Swapping side chains in a nanobody against an IS110-like transposase domain

The target is the Transposase IS110-like N-terminal domain-containing protein from Clostridia, possibly just one domain of it: MNAVGIDVSKGKSMVAALRPFGEIVAKPFEVPHTSSGFHQLVDQLSSLDGSTRIIMEHTGRYYEPMARWLSDSGFFVSTVNPKLIKDYGNNTLRKVKTDKADSVKIARYALDNWQDLRQYTSMDIIRNQLKIMNHQFSFYMK

The starting binder is a nanobody, numbered sequentially along its chain rather than by an antibody scheme: DVQLQESGGGLVQAGGSLRLSCAASGSILSLFLLGWWRQAPGKEREFVARINRKGITNLADSVKGRFTISIDSAENTLALQMNRLKPEDTAVYYCFAPDDDRYWGQGTQVTVSS

Computed backbone of the complex, before any changes:
């Protein structure tokens, strides 16, 4: 079980990978939102042995290109409500302010909630596109 | 400008084998990642297999041990060897190169009868 936590920002992301029992597979590293950055990330994640799941928050508008690229590359991608990550950090005995990277916190959430992770699919890409179109349509009708 | 063309689909009985090929209009080795996806009627597109330039392969759990992905650089083709086929493998199979342009093939129908 490899939990990959991605902390998405504008133009770049921080990525960490954990296994159960506190094993760190990859310490937090930066991935620029460029083709070469995504290619390197896919190569690193493809080298992991065992079931791999990638988790990110669906915060703002910056997560979708990362989720889409990784999903199109054939990874199990899950996008989760930021409130669940925040509540996880507040409600666990492992919650510490010294958890230095949000990507590690997201990966820990994924390990603790592995069975409940929902896969981001091509239908989610379509639904997001329809939501954008519906918002624009509603604007013009008001 | 890359065009992908699948071939090798057809009708086969359960337990049988098929070999799919994907030809590229440009050098297949210039692509970062190559793969196969499939879509059955009424279902979402699903990942089948991928191979990178270093020859590292990853397969979906549903096809591990039955399918093999490979590149023939001399023929400039991507291949998918499908063994021990099951009716649930029935789908249109697409050759795919995930990139900013999202290169897709036309698709080839695979039908597995019981």
């Amino acid at each position: 079980m490899n939990a990959v936590g991605i902390d998405v920002s504008k133009g770049k992301s921080m990525v960490a990978a954990l296994r159960p029992f506190g094993e760190i597979v990859a310490k937090p590293f930066e991935v620029p939102h460029t083709s070469s950055g995504f290619h390197q990330l896919v190569d690193q994640l493809s080298s992991l042995d065992g079931s791999t799941r990638i988790i990110m928050e669906h915060t703002g508008r910056y997560y979708e290109p990362m989720a889409r690229w990784l999903s199109d590359s054939g990874f199990f991608v899950s996008t989760v409500n930021p409130k669940l990550i925040k509540d996880y950090g507040n409600n666990t005995l492992r919650k510490v302010k010294t958890d230095k990277a949000d990507s590690v916190k997201i990966a820990r959430y994924a390990l603790d909630n592995w069975q409940d992770l929902r896969q981001y699919t091509s239908m989610d890409i379509i639904r997001n596109q329809l939501k954008i179109m519906n918002h624009q349509f509603s604007f013009y009708m008001k | 400008d890359v065009q992908l063309q699948e071939s090798g689909g057809g009708l086969v009985q359960a337990g049988g084998s098929l070999r799919l090929s994907c030809a590229a209009s440009g050098s297949i080795l210039s692509l970062f990642l190559l793969g196969w996806w499939r879509q059955a009627p009424g279902k979402e597109r699903e990942f089948v297999a991928r191979i990178n330039r270093k020859g590292i392969t990853n397969l979906a759990d549903s096809v591990k041990g039955r399918f093999t992905i490979s590149i023939d650089s001399a023929e400039n083709t991507l291949a998918l060897q499908m063994n021990r086929l099951k009716p649930e493998d029935t789908a249109v199979y697409y050759c795919f190169a995930p990139d900013d342009d999202r290169y897709w093939g036309q698709g080839t129908q695979v039908t597995v009868s019981s």

Every structure and outcome here is a model's prediction, and none has been checked by experiment.

Introducing D100G into the starting binder is predicted to lower binding sharply. The binder's D100, in CDR3, hydrogen bonds to S35 on a target helix. Glycine removes that side chain and makes the loop more flexible, and the model can no longer place the binder with confidence. Either change could be responsible. The starting design remains the incumbent, the best design so far.

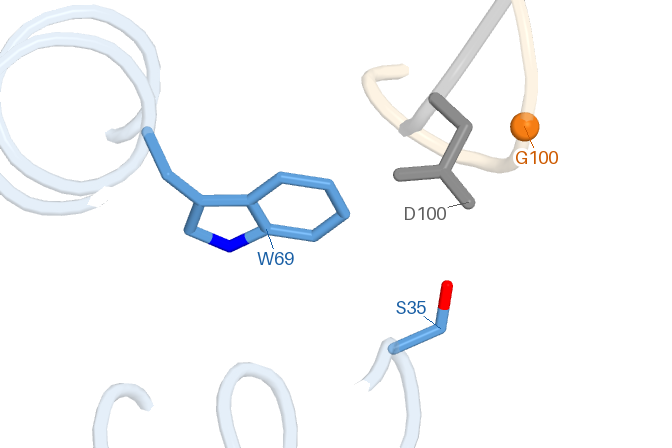
D100G, overlaid on the earlier design's pose near target S35 and W69, with the old side chain gray, the new residue orange and target residues blue. Here and below, any dashes link polar atoms that lie close in one sampled model; the text follows the consensus of the predictions, so the two can differ.

Modeling suggests that K54R+R102E, versus the incumbent, greatly loosens binding. The binder's K54, in CDR2, has no steady contact, while its R102, in CDR3, forms a salt bridge with target D72 despite lying near target R68. The variant has no reliable pose. Putting a negative glutamate beside D72 is the likely problem, though the two swaps are not separated. Neither is kept.

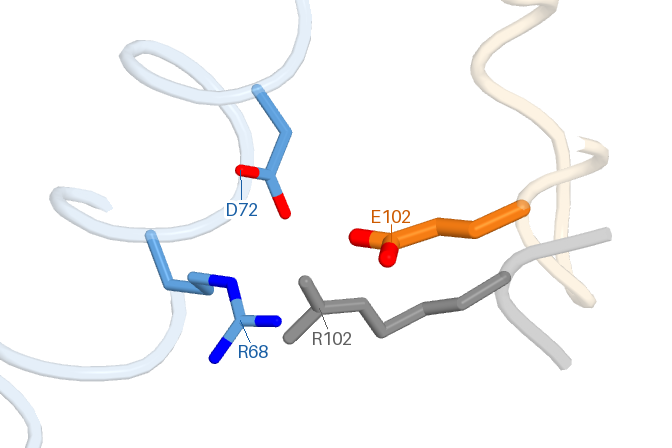
R102E with target R68 and D72.

Applied to this binder, P98G+D100E is predicted to be detrimental. In CDR3, P98 rests against target D72, whereas G98 only grazes target H39 and W69. The longer E100 still touches target S35 but loses the hydrogen bond. Both positions seem to fit less well, and glycine may also relax a loop that proline held in shape. The incumbent stays.

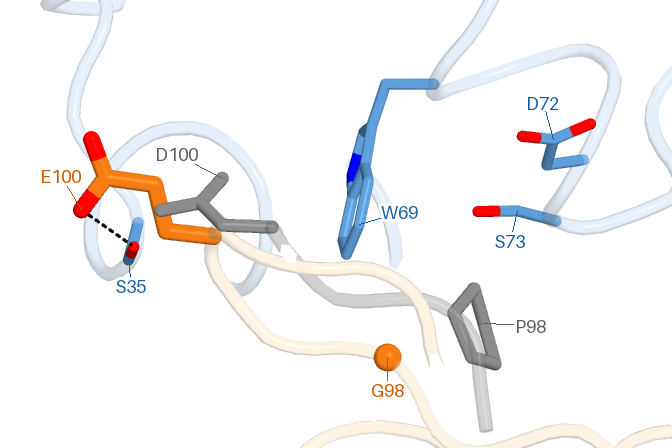
P98G+D100E with target S35, W69, D72 and S73.

Introducing D100F is expected to leave binding about where it is. The hydrogen bond to target S35 goes, but the phenyl ring lies against target T34, S35 and W69. Packing apparently makes up for the polar contact, so position 100 seems to need a side chain that fits here more than it needs a charge. With no clear gain, D100 is retained.

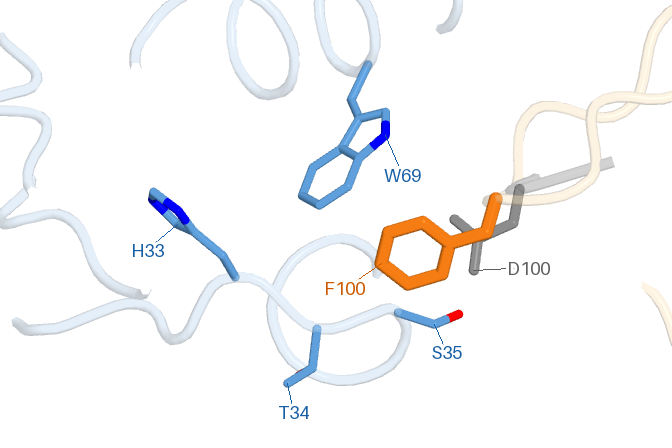
D100F with target H33, T34, S35 and W69.

The modeled complex suggests that P98I tightens binding. Where the binder's proline lay against target D72, isoleucine reaches target W69 and S73. A branched hydrocarbon suits the broad face of a tryptophan, and it supplies bulk that glycine could not. Nearby, the backbone of binder D99 gains a hydrogen bond to target H39 and binder R102 meets W69, so the loop as a whole may sit better. This variant becomes the incumbent.

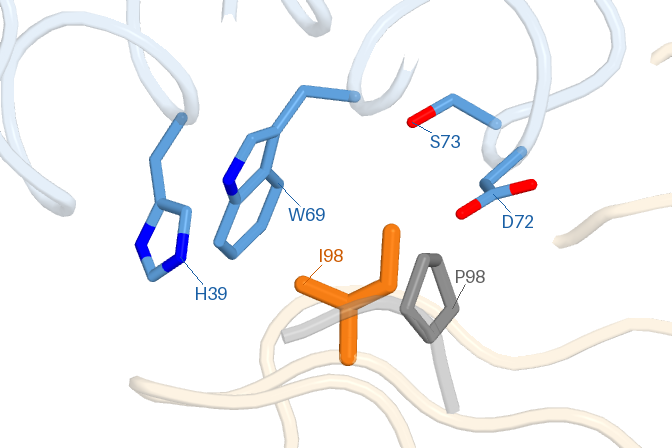
P98I with target H39, W69, D72 and S73.

On that background, F32H is predicted to be beneficial. The binder's F32, in CDR1, touches target H39, V42 and D43, while histidine touches only H39. Elsewhere, binder L33 picks up target V42 and binder I56 picks up target S46, though R102 loses its contact with W69. The smaller, more polar ring may let its neighbors settle against the helix, but the contacts explain the gain only in part. The incumbent now carries F32H+P98I.

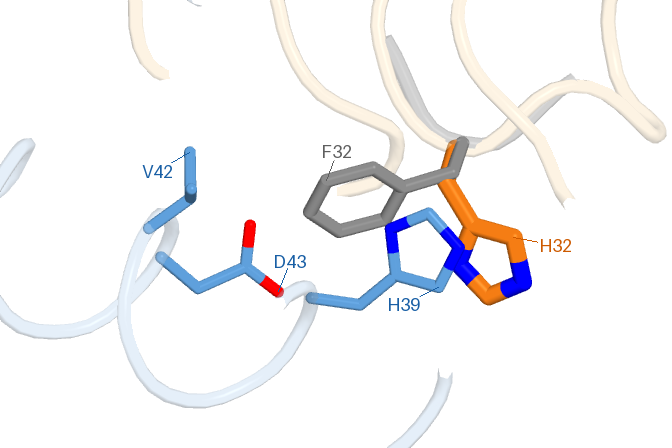
F32H with target H39, V42 and D43.

Introducing D99L is predicted to cut binding substantially. This CDR3 position hydrogen bonds to target H39 through its backbone, and that bond survives, so the contacts do not explain the loss. Aspartate may help shape the loop, or leucine may be left unfavorably exposed to water. D99 stays.

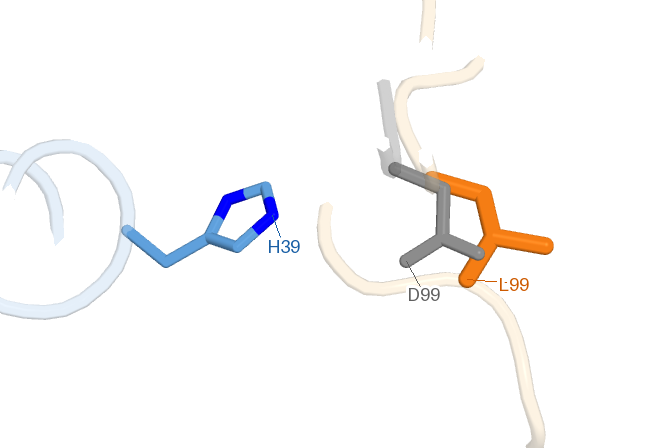
D99L with target H39.

In the model, L33I+D99E loosens binding relative to the incumbent. The binder's L33, in CDR1, lies against both target V42 and S73, but isoleucine keeps only V42. E99 preserves the backbone bond to target H39. The missing S73 contact is the visible difference, though this pair alone cannot assign blame. Both swaps are dropped.

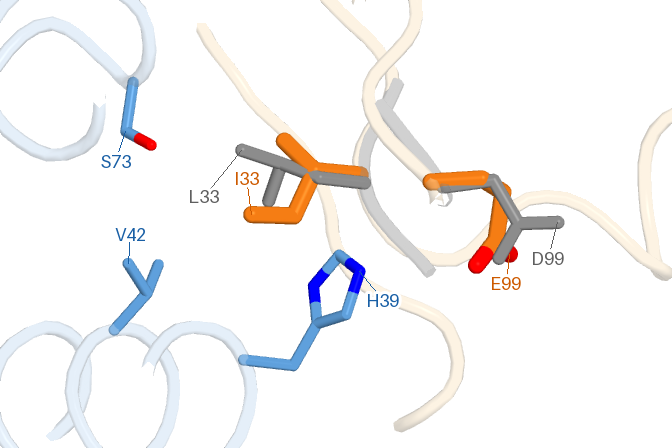
L33I+D99E with target H39, V42 and S73.

Applied alone, L33I is predicted to be strongly detrimental. Again the side chain keeps target V42 and loses S73, while binder E44, in the framework, trades packing on target T121 for a hydrogen bond to S122. Isoleucine is the same size as leucine but branches closer to the backbone, so shape is probably what matters. The milder loss with the pair hints that D99E softened the damage, although its contacts do not show how. L33 is retained.

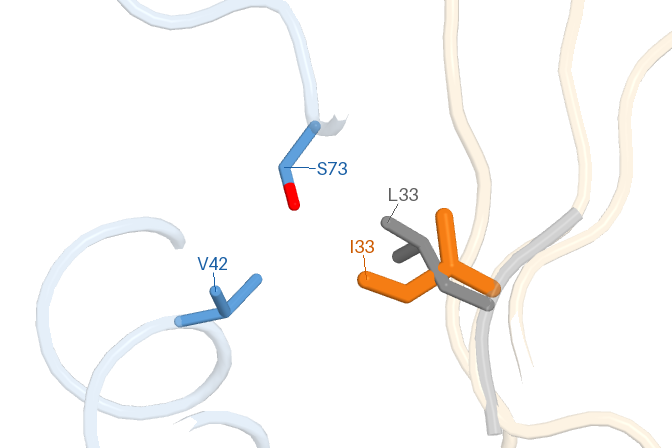
L33I with target V42 and S73.

Introducing K54F+F96A is expected to lower binding a great deal. The binder's F54 gains a contact with target D43, while A96 loses the light touch that F96, in CDR3, had on target D72. The effects spread: framework residue W37 leaves target D72 and G74 for S73, and binder I98 leaves target W69. F96 may brace these neighbors, giving it a larger role than its direct contact implies, but K54F could also contribute. The incumbent is unchanged.

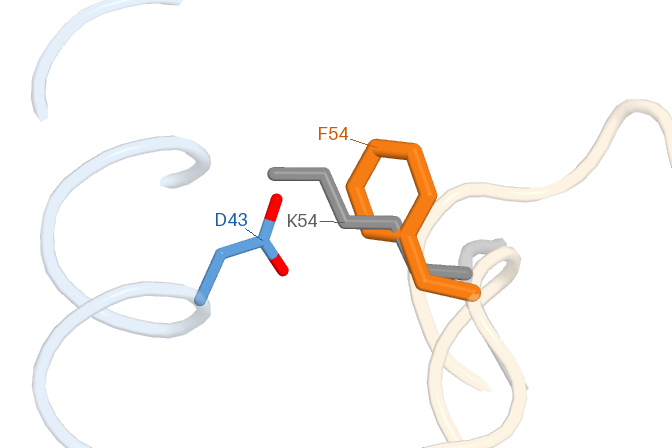
K54F with target D43.

The modeling suggests that F96L+R102E greatly weakens binding, and it yields no dependable pose. In the incumbent, binder R102 lies against target R68 and D72 and forms the salt bridge with D72, which F96 only brushes. Both variants containing R102E lose their pose, which points to the charge reversal, although each carries a second swap and the smaller L96 may add to the harm. Neither swap goes forward.

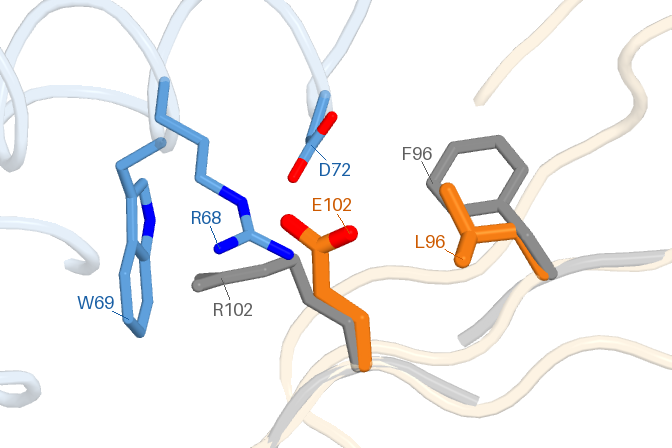
F96L+R102E, overlaid on the earlier design's pose, with target R68, W69 and D72.

For this binder, N52L+D101E is predicted to be beneficial. In CDR2, N52 hydrogen bonds to target D43, whereas leucine packs against V42 and D43, offering the valine a nonpolar partner. Binder H32 now hydrogen bonds to D43 and to the backbone of target H39, and it touches V42, which binder L33 gives up. Position 101, in CDR3, has no steady contact before or after. The rearrangement around L52 is the more visible explanation, but an indirect effect of E101 cannot be excluded. Both swaps join F32H+P98I in the new incumbent.

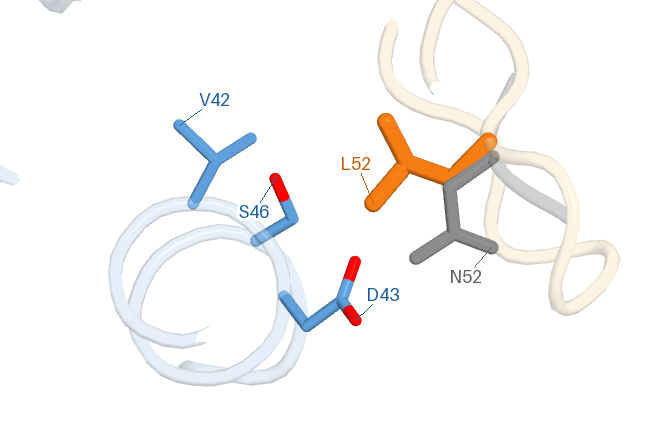
N52L with target V42, D43 and S46.

Introducing L52E is predicted to reduce binding sharply. Glutamate gains a hydrogen bond to target S46, but it gives up leucine's packing on target V42 and D43 and brings a negative charge close to D43. Binder H32 also loses V42. One new hydrogen bond apparently cannot pay for repulsion and lost packing, so L52 stays.

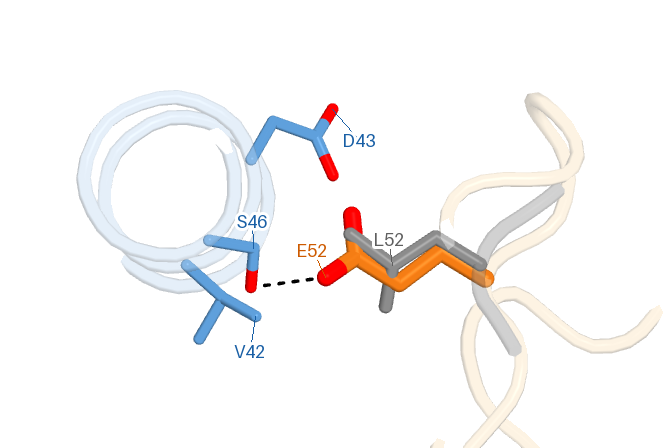
L52E with target V42, D43 and S46.

The modeled complex suggests that H32N, versus the incumbent, loosens binding. Asparagine still touches and hydrogen bonds to target H39, but it lacks histidine's packing on V42 and D43 and its hydrogen bond to D43. Binder K54 forms a salt bridge with D43, without making up the loss. Polarity alone seems insufficient at position 32, where the ring adds useful reach. H32 is kept.

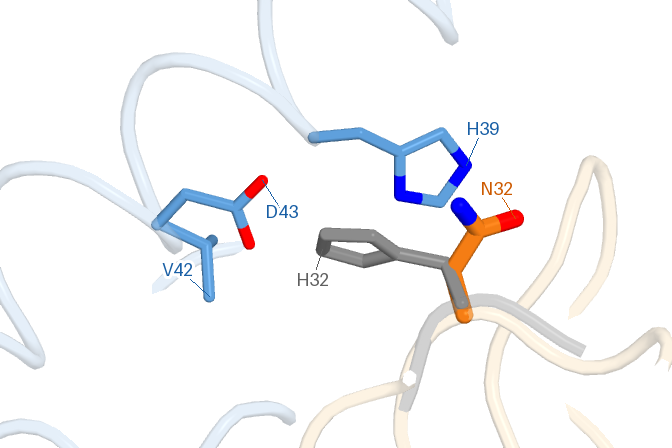
H32N with target H39, V42 and D43.

Applied to the incumbent, L33F is predicted to be highly detrimental. The binder's leucine now touches only target S73, and phenylalanine adds V42. However, binder H32 and L52 both lose V42, suggesting that the larger ring crowds them out. A salt bridge between binder K54 and target D43 again fails to compensate. As with isoleucine, being hydrophobic does not seem enough to replace L33, which remains.

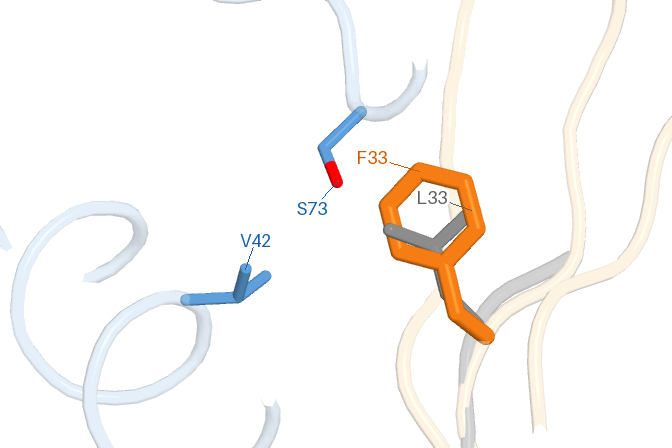
L33F with target V42 and S73.

Introducing R50W is expected to lower binding severely. The binder's R50, in CDR2, hydrogen bonds to target S46 and to the backbone of S73 while lying against F75, tying two parts of the site together. Tryptophan is rigid and has a single side-chain hydrogen bond donor, so it probably cannot span the same partners. The model finds no convincing pose, and R50 stays.

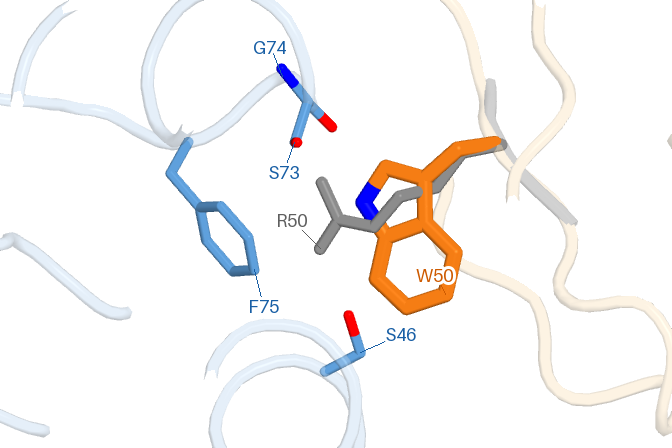
R50W, overlaid on the earlier design's pose, with target S46, S73, G74 and F75.

The model suggests that H32F+K54N weakens binding relative to the incumbent. Phenylalanine covers target H39, V42 and D43 as histidine does, but cannot make its hydrogen bonds. Binder N54 hydrogen bonds to D43, which K54 merely touched. The loss agrees with the earlier preference for histidine at position 32, though K54N may share responsibility. Neither swap is adopted.

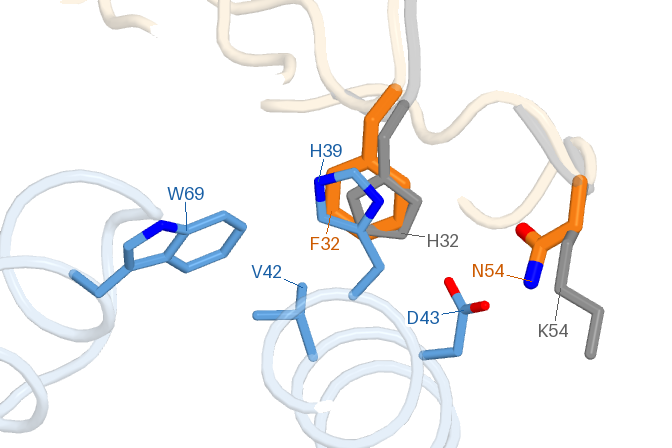
H32F+K54N with target H39, V42, D43 and W69.

The best design overall carries F32H+N52L+P98I+D101E. It is predicted to bind far better than the starting nanobody, with a confidently modeled interface: DVQLQESGGGLVQAGGSLRLSCAASGSILSLHLLGWWRQAPGKEREFVARILRKGITNLADSVKGRFTISIDSAENTLALQMNRLKPEDTAVYYCFAIDDERYWGQGTQVTVSS

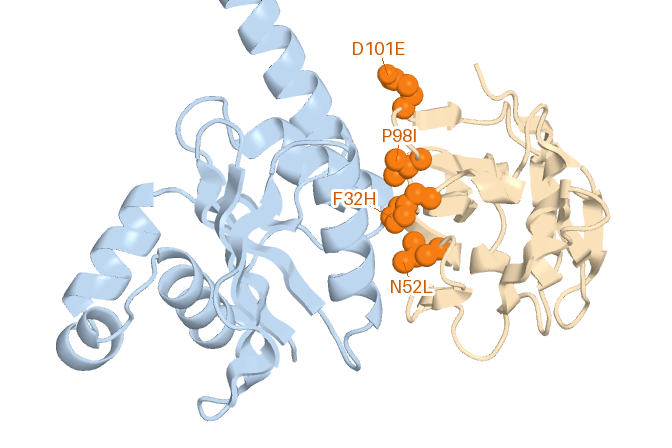
The whole final complex, with the target pale blue, the binder pale orange and the side chains that differ from the start shown as orange spheres.

The predictions favor a binder that fits closely against two helical stretches of this target. Along the one bearing target H39, V42, D43 and S46, they favor a small ring able to hydrogen bond at binder position 32, and leucine over an acid at 52. Arginine at 50 links target S46 to S73 and F75, with binder I56 and N58 also meeting S46. Along the stretch bearing target W69, D72 and S73, they favor leucine specifically at binder position 33, a branched hydrophobic side chain at 98 and, on the evidence of paired swaps, phenylalanine at 96 and a positive arginine at 102.

In the rest of CDR3, aspartate fares much better than leucine at 99, and position 100 accepts aspartate or phenylalanine beside target S35. The value of E101 is unresolved. Framework residues W37 and F47 cover target G74, and E44 reaches target T121 and S122, though none of these three was varied.

The predictions argue against acidic side chains facing target D43 or D72, glycine in place of the CDR3 residues that touch the target, tryptophan at binder position 50, and extra bulk or different branching at 33. They also caution against trusting an added contact when it costs neighboring residues theirs.